The target is Mini-ribonuclease 3 from Bacillota: MDRFFDKQVDLRTFSPLTLAYIGDGVYELMMREYLLQKGNCPSGKLHALTVAHVRAEAQAEAAQHLMPLLTEEETDVLKRGRNAHFSRKIPQKASVGQYHLATGLEALFGWLYLKGEKGRLTELFESIVSTFDQP

The starting nanobody, numbered sequentially along its chain: DVQLVESGGGLVQAGGSLRLSCAASGFTSRNSQEYWGRQAPGKGREWVSFIIVSRNYTAYASSVKGRFTISRDNAKNTLYLQMNNLKPEDTALYYCAKTQKIDGEIILSWGQGTQVTVSS

Here is the predicted structure of the unmutated complex.
């Protein structure tokens, strides 16, 4: 899907957190459509499944699986999003590292969306959902 | 530690075929994902193919779809890339990568690569 609005944007002017801001919505929308496609079920169950797949821990795992698939430019965007919170936080690195990596994933998806890279978004998202267990 | 060693590269004429191997030393954990990537001279890395081992799911970059086939021998812990109808633009250093989950963390390992050169 192309962007909803046609206005040209200069992506170099957006902070990593601004990219993550819109990427949060992009990732959630793609995840919600994916979950709906697998089977229509009560909305409470769909909501719970969505939360389980978009929470920071799940996004951090997804980001790690994407790393070998990324171009150098995409890797840079992800890393800048991951590092955007570094000066704000002093807490334990393992837990903080997961939340920072989730921000990186969202920045990457926001960046690709604003570029109009629907095909690339779909490709990366399909690789993520291919890692999900399916009994 | 897991070490990855690629082999099977070489010089081949356009239209030819090669089969790459990636041998892993050490035991790979259950949730392994395995990848082929390449890097052409003066260019950035790009992905080629991956396999999700637990699901036997494979995917390909659009530039190689229909020409390349990823596969795995689980008993030998070896990843393969069959490359058919090679083109000069396929010339690159080909490398494998693996992810595995250890103690709740995903660990990424890279091989050093094997050179593929396709002459016109």
């Amino acid at each position: 899907m192309d962007r909803f609005f046609d206005k040209q944007v200069d992506l170099r002017t957006f902070s990593p957190l601004t990219l993550a801001y819109i990427g949060d919505g992009v990732y959630e929308l793609m995840m919600r459509e994916y979950l709906l496609q697998k089977g229509n079920c009560p909305s409470g169950k769909l909501h719970a499944l969505t939360v389980a797949h978009v929470r920071a821990e799940a996004q951090a795992e997804a980001a790690q699986h994407l790393m070998p698939l990324l171009t150098e430019e995409e890797t840079d965007v992800l890393k800048r999003g991951r590092n955007a919170h570094f000066s704000r936080k002093i807490p334990q690195k393992a837990s903080v590292g997961q939340y920072h990596l989730a921000t990186g994933l969202e920045a990457l998806f926001g960046w690709l969306y604003l570029k109009g890279e629907k095909g690339r978004l779909t490709e990366l998202f399909e690789s993520i959902v291919s890692t999900f267990d399916q009994p | 530690d897991v070490q990855l060693v690629e082999s099977g590269g070489g010089l081949v004429q356009a239209g030819g075929s090669l089969r790459l191997s990636c041998a892993a030393s050490g035991f790979t954990s259950r949730n392994s994902q395995e990848y082929w990537g390449r890097q052409a001279p003066g260019k950035g890395r790009e992905w080629v193919s991956f396999i999700i081992v637990s699901r036997n799911y494979t995917a390909y970059a659009s530039s190689v779809k229909g020409r390349f086939t990823i596969s795995r021998d689980n008993a030998k812990n070896t990843l393969y890339l069959q490359m058919n109808n090679l083109k000069p633009e396929d010339t690159a250093l080909y490398y494998c990568a693996k992810t595995q989950k250890i103690d709740g963390e995903i660990i990424l390992s890279w091989g050093q690569g094997t050179q593929v050169t396709v002459s016109s």

All structures and binding effects here are computational predictions, with no experimental measurements behind them.

## Trial 1

Does Lys101Asn/Leu108Phe impair the nanobody's binding to the target?

Prediction: yes, binding is impaired, so the starting sequence remains the working design. In the binder's CDR3, Lys101 forms a salt bridge with target Glu61, and Leu108 rests against target Pro68. The variant cannot be placed reliably. Either the lost charge or the bulkier ring could be responsible.

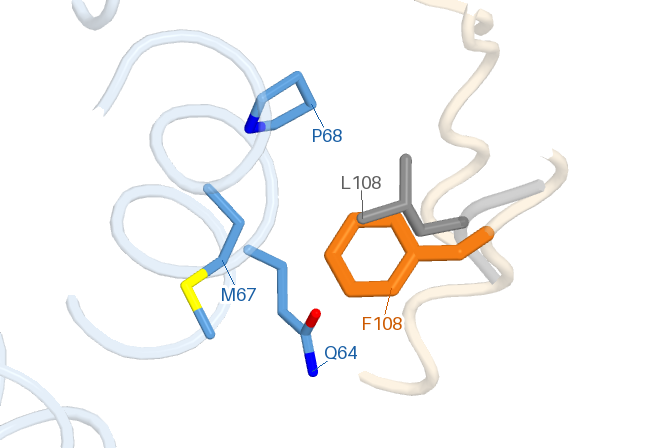
Leu108Phe overlaid on the earlier pose, with the old side chain gray, the new one orange, and target Gln64, Met67 and Pro68 blue. The close-ups each come from a single predicted structure, whose polar contacts are dashed; the discussion ignores those that don't recur across predictions.

## Trial 2

Should Phe50Thr/Arg55Leu go into the affinity-maturation round?

Prediction: no; it seems to undermine binding severely. In CDR2, Phe50 lies against target Leu69 and Ser127, while Arg55 hydrogen-bonds to the backbone of target Ser130. No convincing complex emerges afterward. Threonine covers less surface and leucine's side chain cannot hydrogen-bond, so both may contribute.

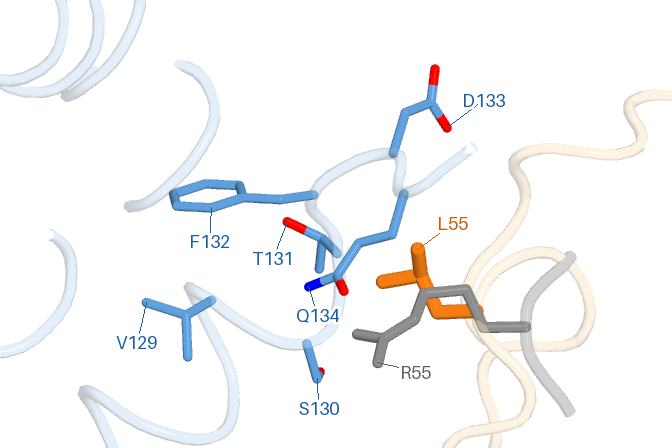
Arg55Leu overlaid on the earlier pose, beside target Val129 through Gln134.

## Trial 3

Ile106Asp: keep or toss, binding-wise?

Prediction: toss; binding worsens sharply. Ile106 in CDR3 nestles against target Glu61 and Gln64. The variant's binding mode is uncertain, but replacing a hydrophobic contact with a negative charge next to a glutamate plausibly causes repulsion.

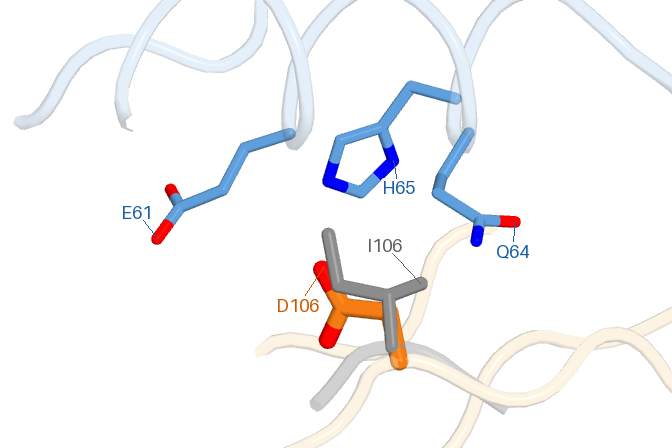
Ile106Asp overlaid on the earlier pose, with target Glu61, Gln64 and His65.

## Trial 4

Will the target be bound less tightly after Arg55His/Ile106Val?

Prediction: no, more tightly, and this becomes the working design. His55 preserves the hydrogen bond to target Ser130's backbone and adds packing against target Asp133 and Gln134. Val106, still hydrophobic, retains contact with target Glu61 and Gln64, and binder Leu108 now reaches target Met67. The extra packing may explain the gain, though neither mutation can be credited alone.

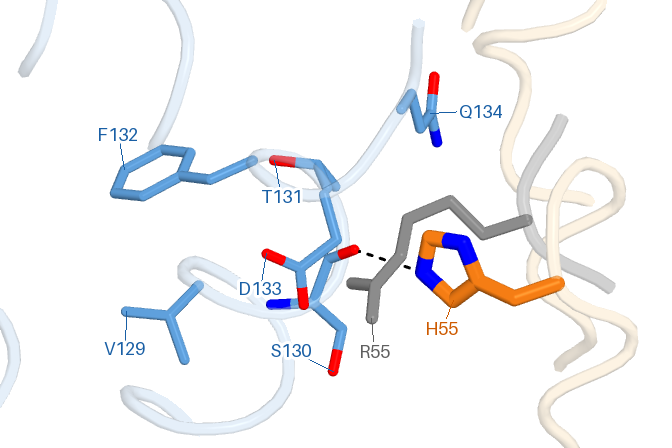
Arg55His near target Ser130, Asp133 and Gln134.

## Trial 5

Would swapping the working design for the Phe50Trp/Ser54Ile variant improve our hit?

Prediction: no, a major setback. Binder Phe50 meets target Leu69 and Ser127, whereas Ser54, also in CDR2, only grazes target Gln134. The variant has no dependable pose. Tryptophan may be too large here, although isoleucine could share the blame.

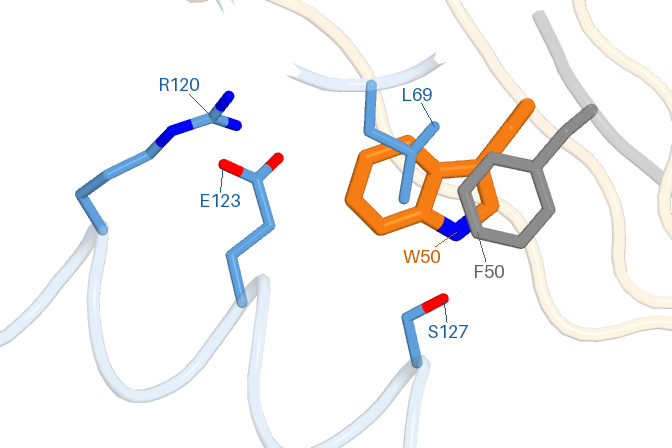
Phe50Trp with target Leu69, Arg120, Glu123 and Ser127.

## Trial 6

Does Ala97Met impair binding to the target?

Prediction: yes, binding is impaired. At the base of CDR3, both alanine and methionine touch target Pro68. Elsewhere, however, binder Gln33, His55 and Val106 lose their packing against target Thr131, Gln134 and Glu61, respectively. The longer side chain may nudge the partners out of their close fit.

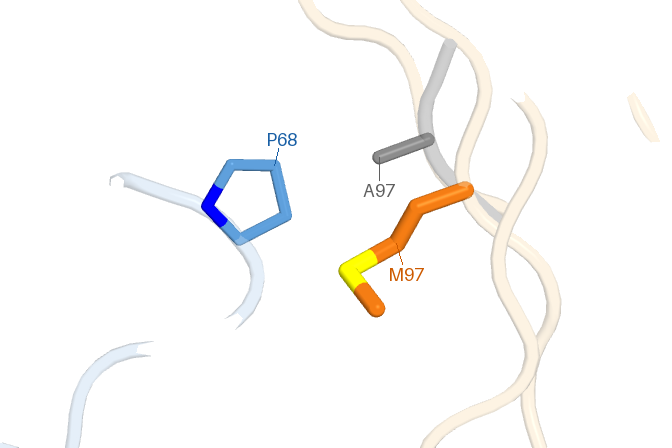
Ala97Met beside target Pro68.

## Trial 7

Should Gln100Ala go into the affinity-maturation round?

Prediction: optional; binding seems essentially unaffected, and the working design keeps Gln100. Neither residue at this CDR3 position contacts the target consistently, which probably explains the tolerance. Binder His55 loses its contact with target Gln134 at little apparent cost.

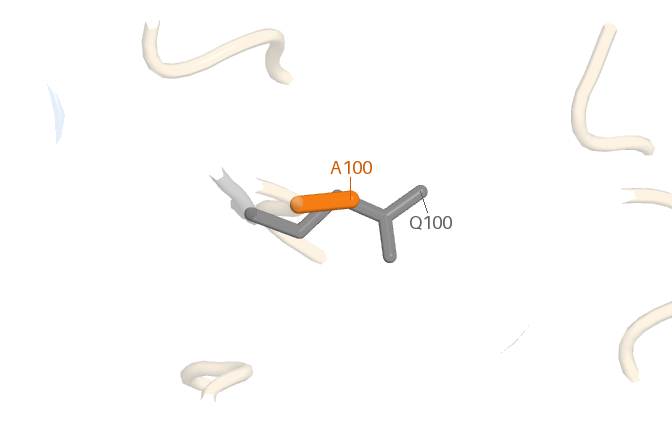
Gln100Ala, with the old binder overlaid on the new pose and no target residue close enough to draw.

## Trial 8

Tyr35Arg: keep or toss?

Prediction: toss; binding becomes much worse. Tyr35 in CDR1 both hydrogen-bonds to the backbone of target His65 and lies against target Pro68 and Leu69. With arginine, the complex is poorly defined. Arginine can donate hydrogen bonds, but its flexible, charged chain is probably a poor substitute for a ring on this nonpolar patch.

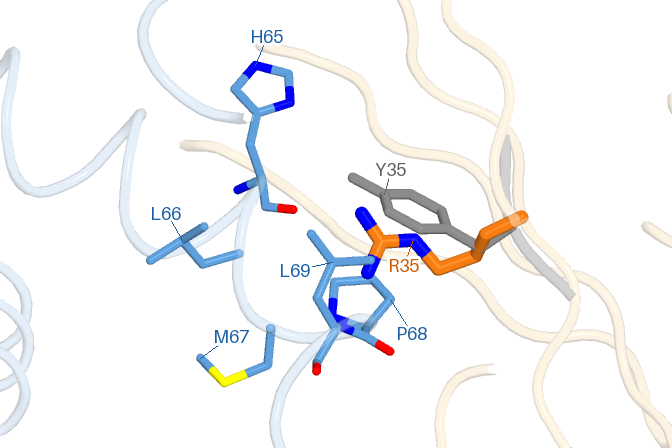
Tyr35Arg overlaid on the earlier pose, with target His65 through Leu69.

## Trial 9

Will the target be bound less tightly after Phe50Trp/Ser54Thr?

Prediction: yes, far less tightly. Phe50's fit against target Leu69 and Ser127 again gives way to an uncertain pose, even with a conservative change at binder Ser54, which only brushes target Gln134. Suspicion of tryptophan grows, though it is not tested alone.

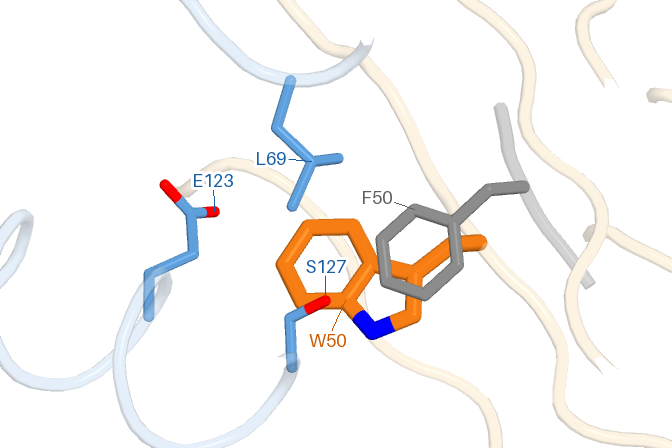
Phe50Trp with target Leu69, Glu123 and Ser127.

## Trial 10

Would replacing the working design with the Tyr35Gly/Gly104Pro variant improve our hit?

Prediction: no, a large setback. Glycine removes the side chain that engages target His65, Pro68 and Leu69. Proline restricts the CDR3 backbone where Gly104 skims target Glu61. Either change could explain why no credible complex appears.

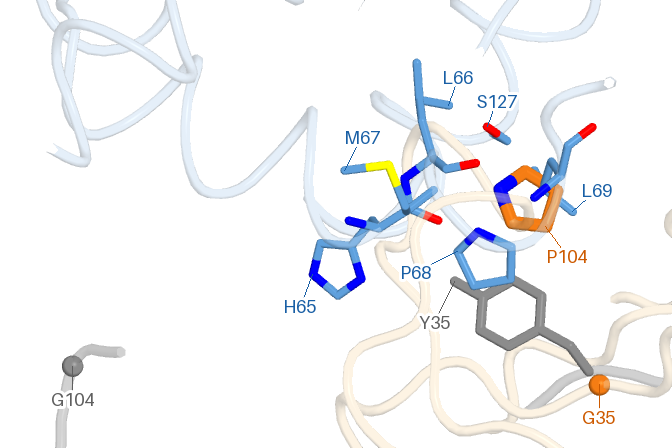
Tyr35Gly/Gly104Pro overlaid on the earlier pose, with target His65 through Leu69 and Ser127.

## Trial 11

Does Phe50Asn/Lys101His impair binding?

Prediction: yes, binding is badly impaired. A small polar amide replaces the ring against target Leu69 and Ser127, and mostly neutral histidine replaces the lysine paired with target Glu61. Both interactions probably suffer, but the variant's placement is too uncertain to confirm this.

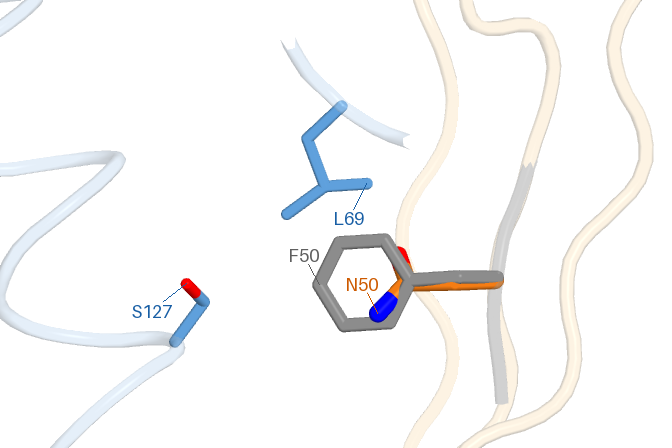
Phe50Asn overlaid on the earlier pose, with target Leu69 and Ser127.

## Trial 12

Should Ser54Lys go into the affinity-maturation round?

Prediction: yes; it seems to boost binding, and it joins the working design. Where serine scarcely reaches target Gln134, the longer, positive lysine forms a salt bridge with target Asp133. Binder Arg45 also gains a hydrogen bond to target Thr75, while binder His55 loses contact with target Gln134. The new charge pair is the likeliest source of the gain.

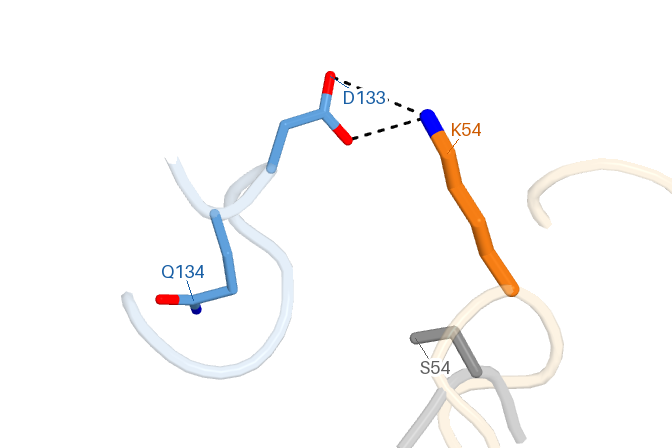
Ser54Lys with target Asp133 and Gln134.

## Trial 13

Gly104Ser: keep or toss, for binding?

Prediction: toss; binding worsens greatly. Gly104 makes only glancing contact with target Glu61 and Gln98, yet the serine variant finds no reliable placement. The contacts do not explain this. CDR3 may need a backbone shape that glycine adopts most easily.

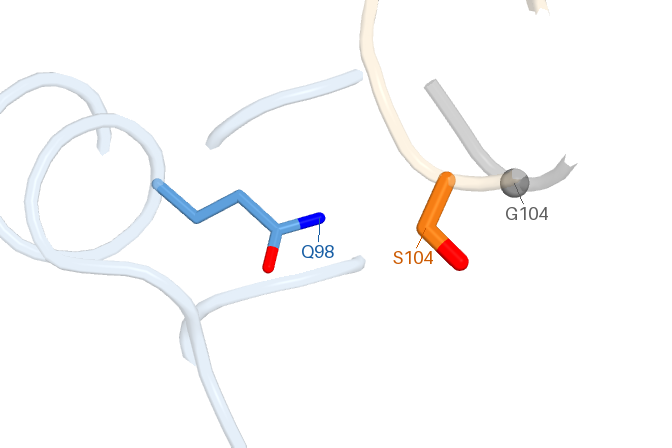
Gly104Ser overlaid on the earlier pose, near target Gln98.

## Trial 14

Will the target be held less tightly after Gln33Ser/Leu108Val?

Prediction: no, more tightly, and both mutations enter the working design. In CDR1, Gln33's packing against target His65 and Thr131 gives way to a hydrogen bond from Ser33 to that histidine. Val108 contacts target Gln64 instead of Met67 and Pro68. Binder Ile52 gains contact with target Ser130, while binder Arg45 loses its bond to target Thr75. Smaller side chains may let the surfaces settle together, but their contributions cannot be separated.

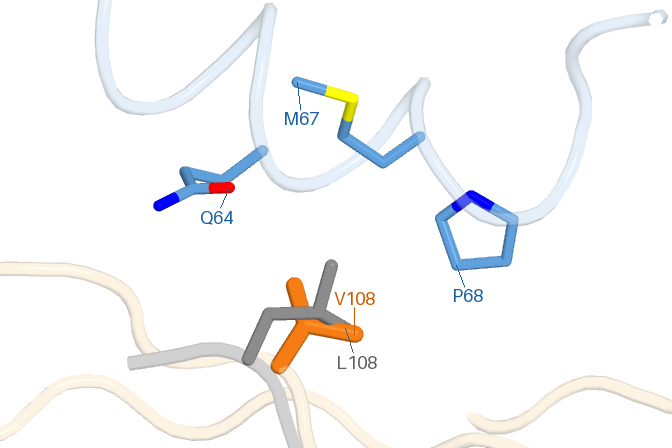
Leu108Val with target Gln64, Met67 and Pro68.

## Trial 15

Would swapping the working design for the Tyr35Asn/Tyr57Trp variant improve our hit?

Prediction: no, a severe setback. Tyr35 now hydrogen-bonds to both the backbone and side chain of target His65 while covering target Pro68 and Leu69. Tyr57 in CDR2 leans on target Ser130. The variant's pose is unresolved; asparagine is probably too short to do tyrosine's work, and tryptophan may add crowding.

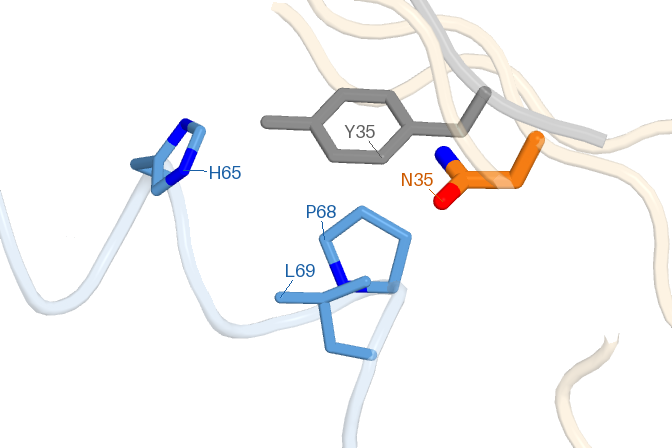
Tyr35Asn with target His65, Pro68 and Leu69.

## Trial 16

Does His55Met/Val108Asn impair binding?

Prediction: yes, binding is heavily impaired. In the working design, His55 hydrogen-bonds to the backbone of target Phe132, and Val108 sits against target Gln64. No trustworthy arrangement emerges for the variant. Methionine cannot donate that bond, and polar asparagine may pack less well than valine, so either could be at fault.

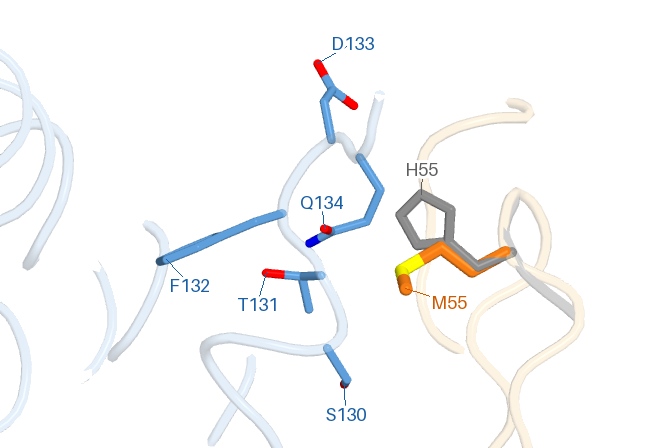
His55Met overlaid on the earlier pose, beside target Ser130 through Gln134.

## What the predictions favor

The best design comes from trial 14 and carries Gln33Ser/Ser54Lys/Arg55His/Ile106Val/Leu108Val: DVQLVESGGGLVQAGGSLRLSCAASGFTSRNSSEYWGRQAPGKGREWVSFIIVKHNYTAYASSVKGRFTISRDNAKNTLYLQMNNLKPEDTALYYCAKTQKIDGEVIVSWGQGTQVTVSS

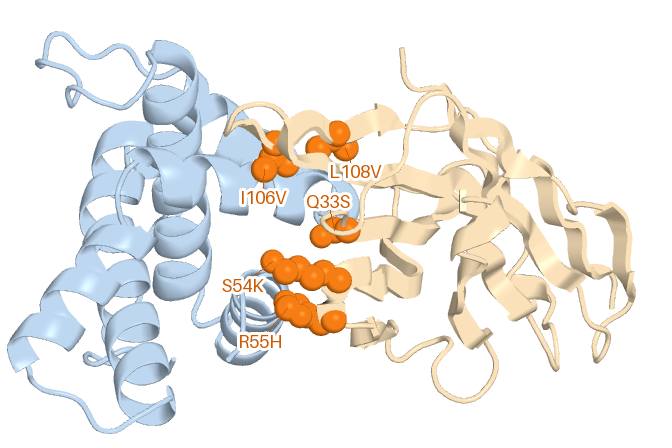
The final complex, with the target pale blue, the binder pale orange and side chains that differ from the start as orange spheres.

This design is predicted to bind far better than the start, with moderate confidence in its modelled interface.

At the center, the predictions favor binder Tyr35 and Phe50, aromatic rings that together cover target His65, Pro68, Leu69 and Ser127. Framework Trp47 and Trp110 flank them, along with a small Ala97. Toward the edges, positive Lys54 and Lys101 pair with target Asp133 and Glu61. Hydrogen-bonding side chains at binder positions 33 and 55 and compact hydrophobic ones at 106 and 108 also fare well, although those mutations arrive in pairs. Binder position 100 tolerates alanine.

The single mutations argue against arginine at binder position 35, methionine's bulk at 97, serine at 104 and a negative charge at 106. Less directly, the paired mutations argue against shrinking Tyr35, replacing Phe50, removing the charge of Lys101 or making position 55 nonpolar.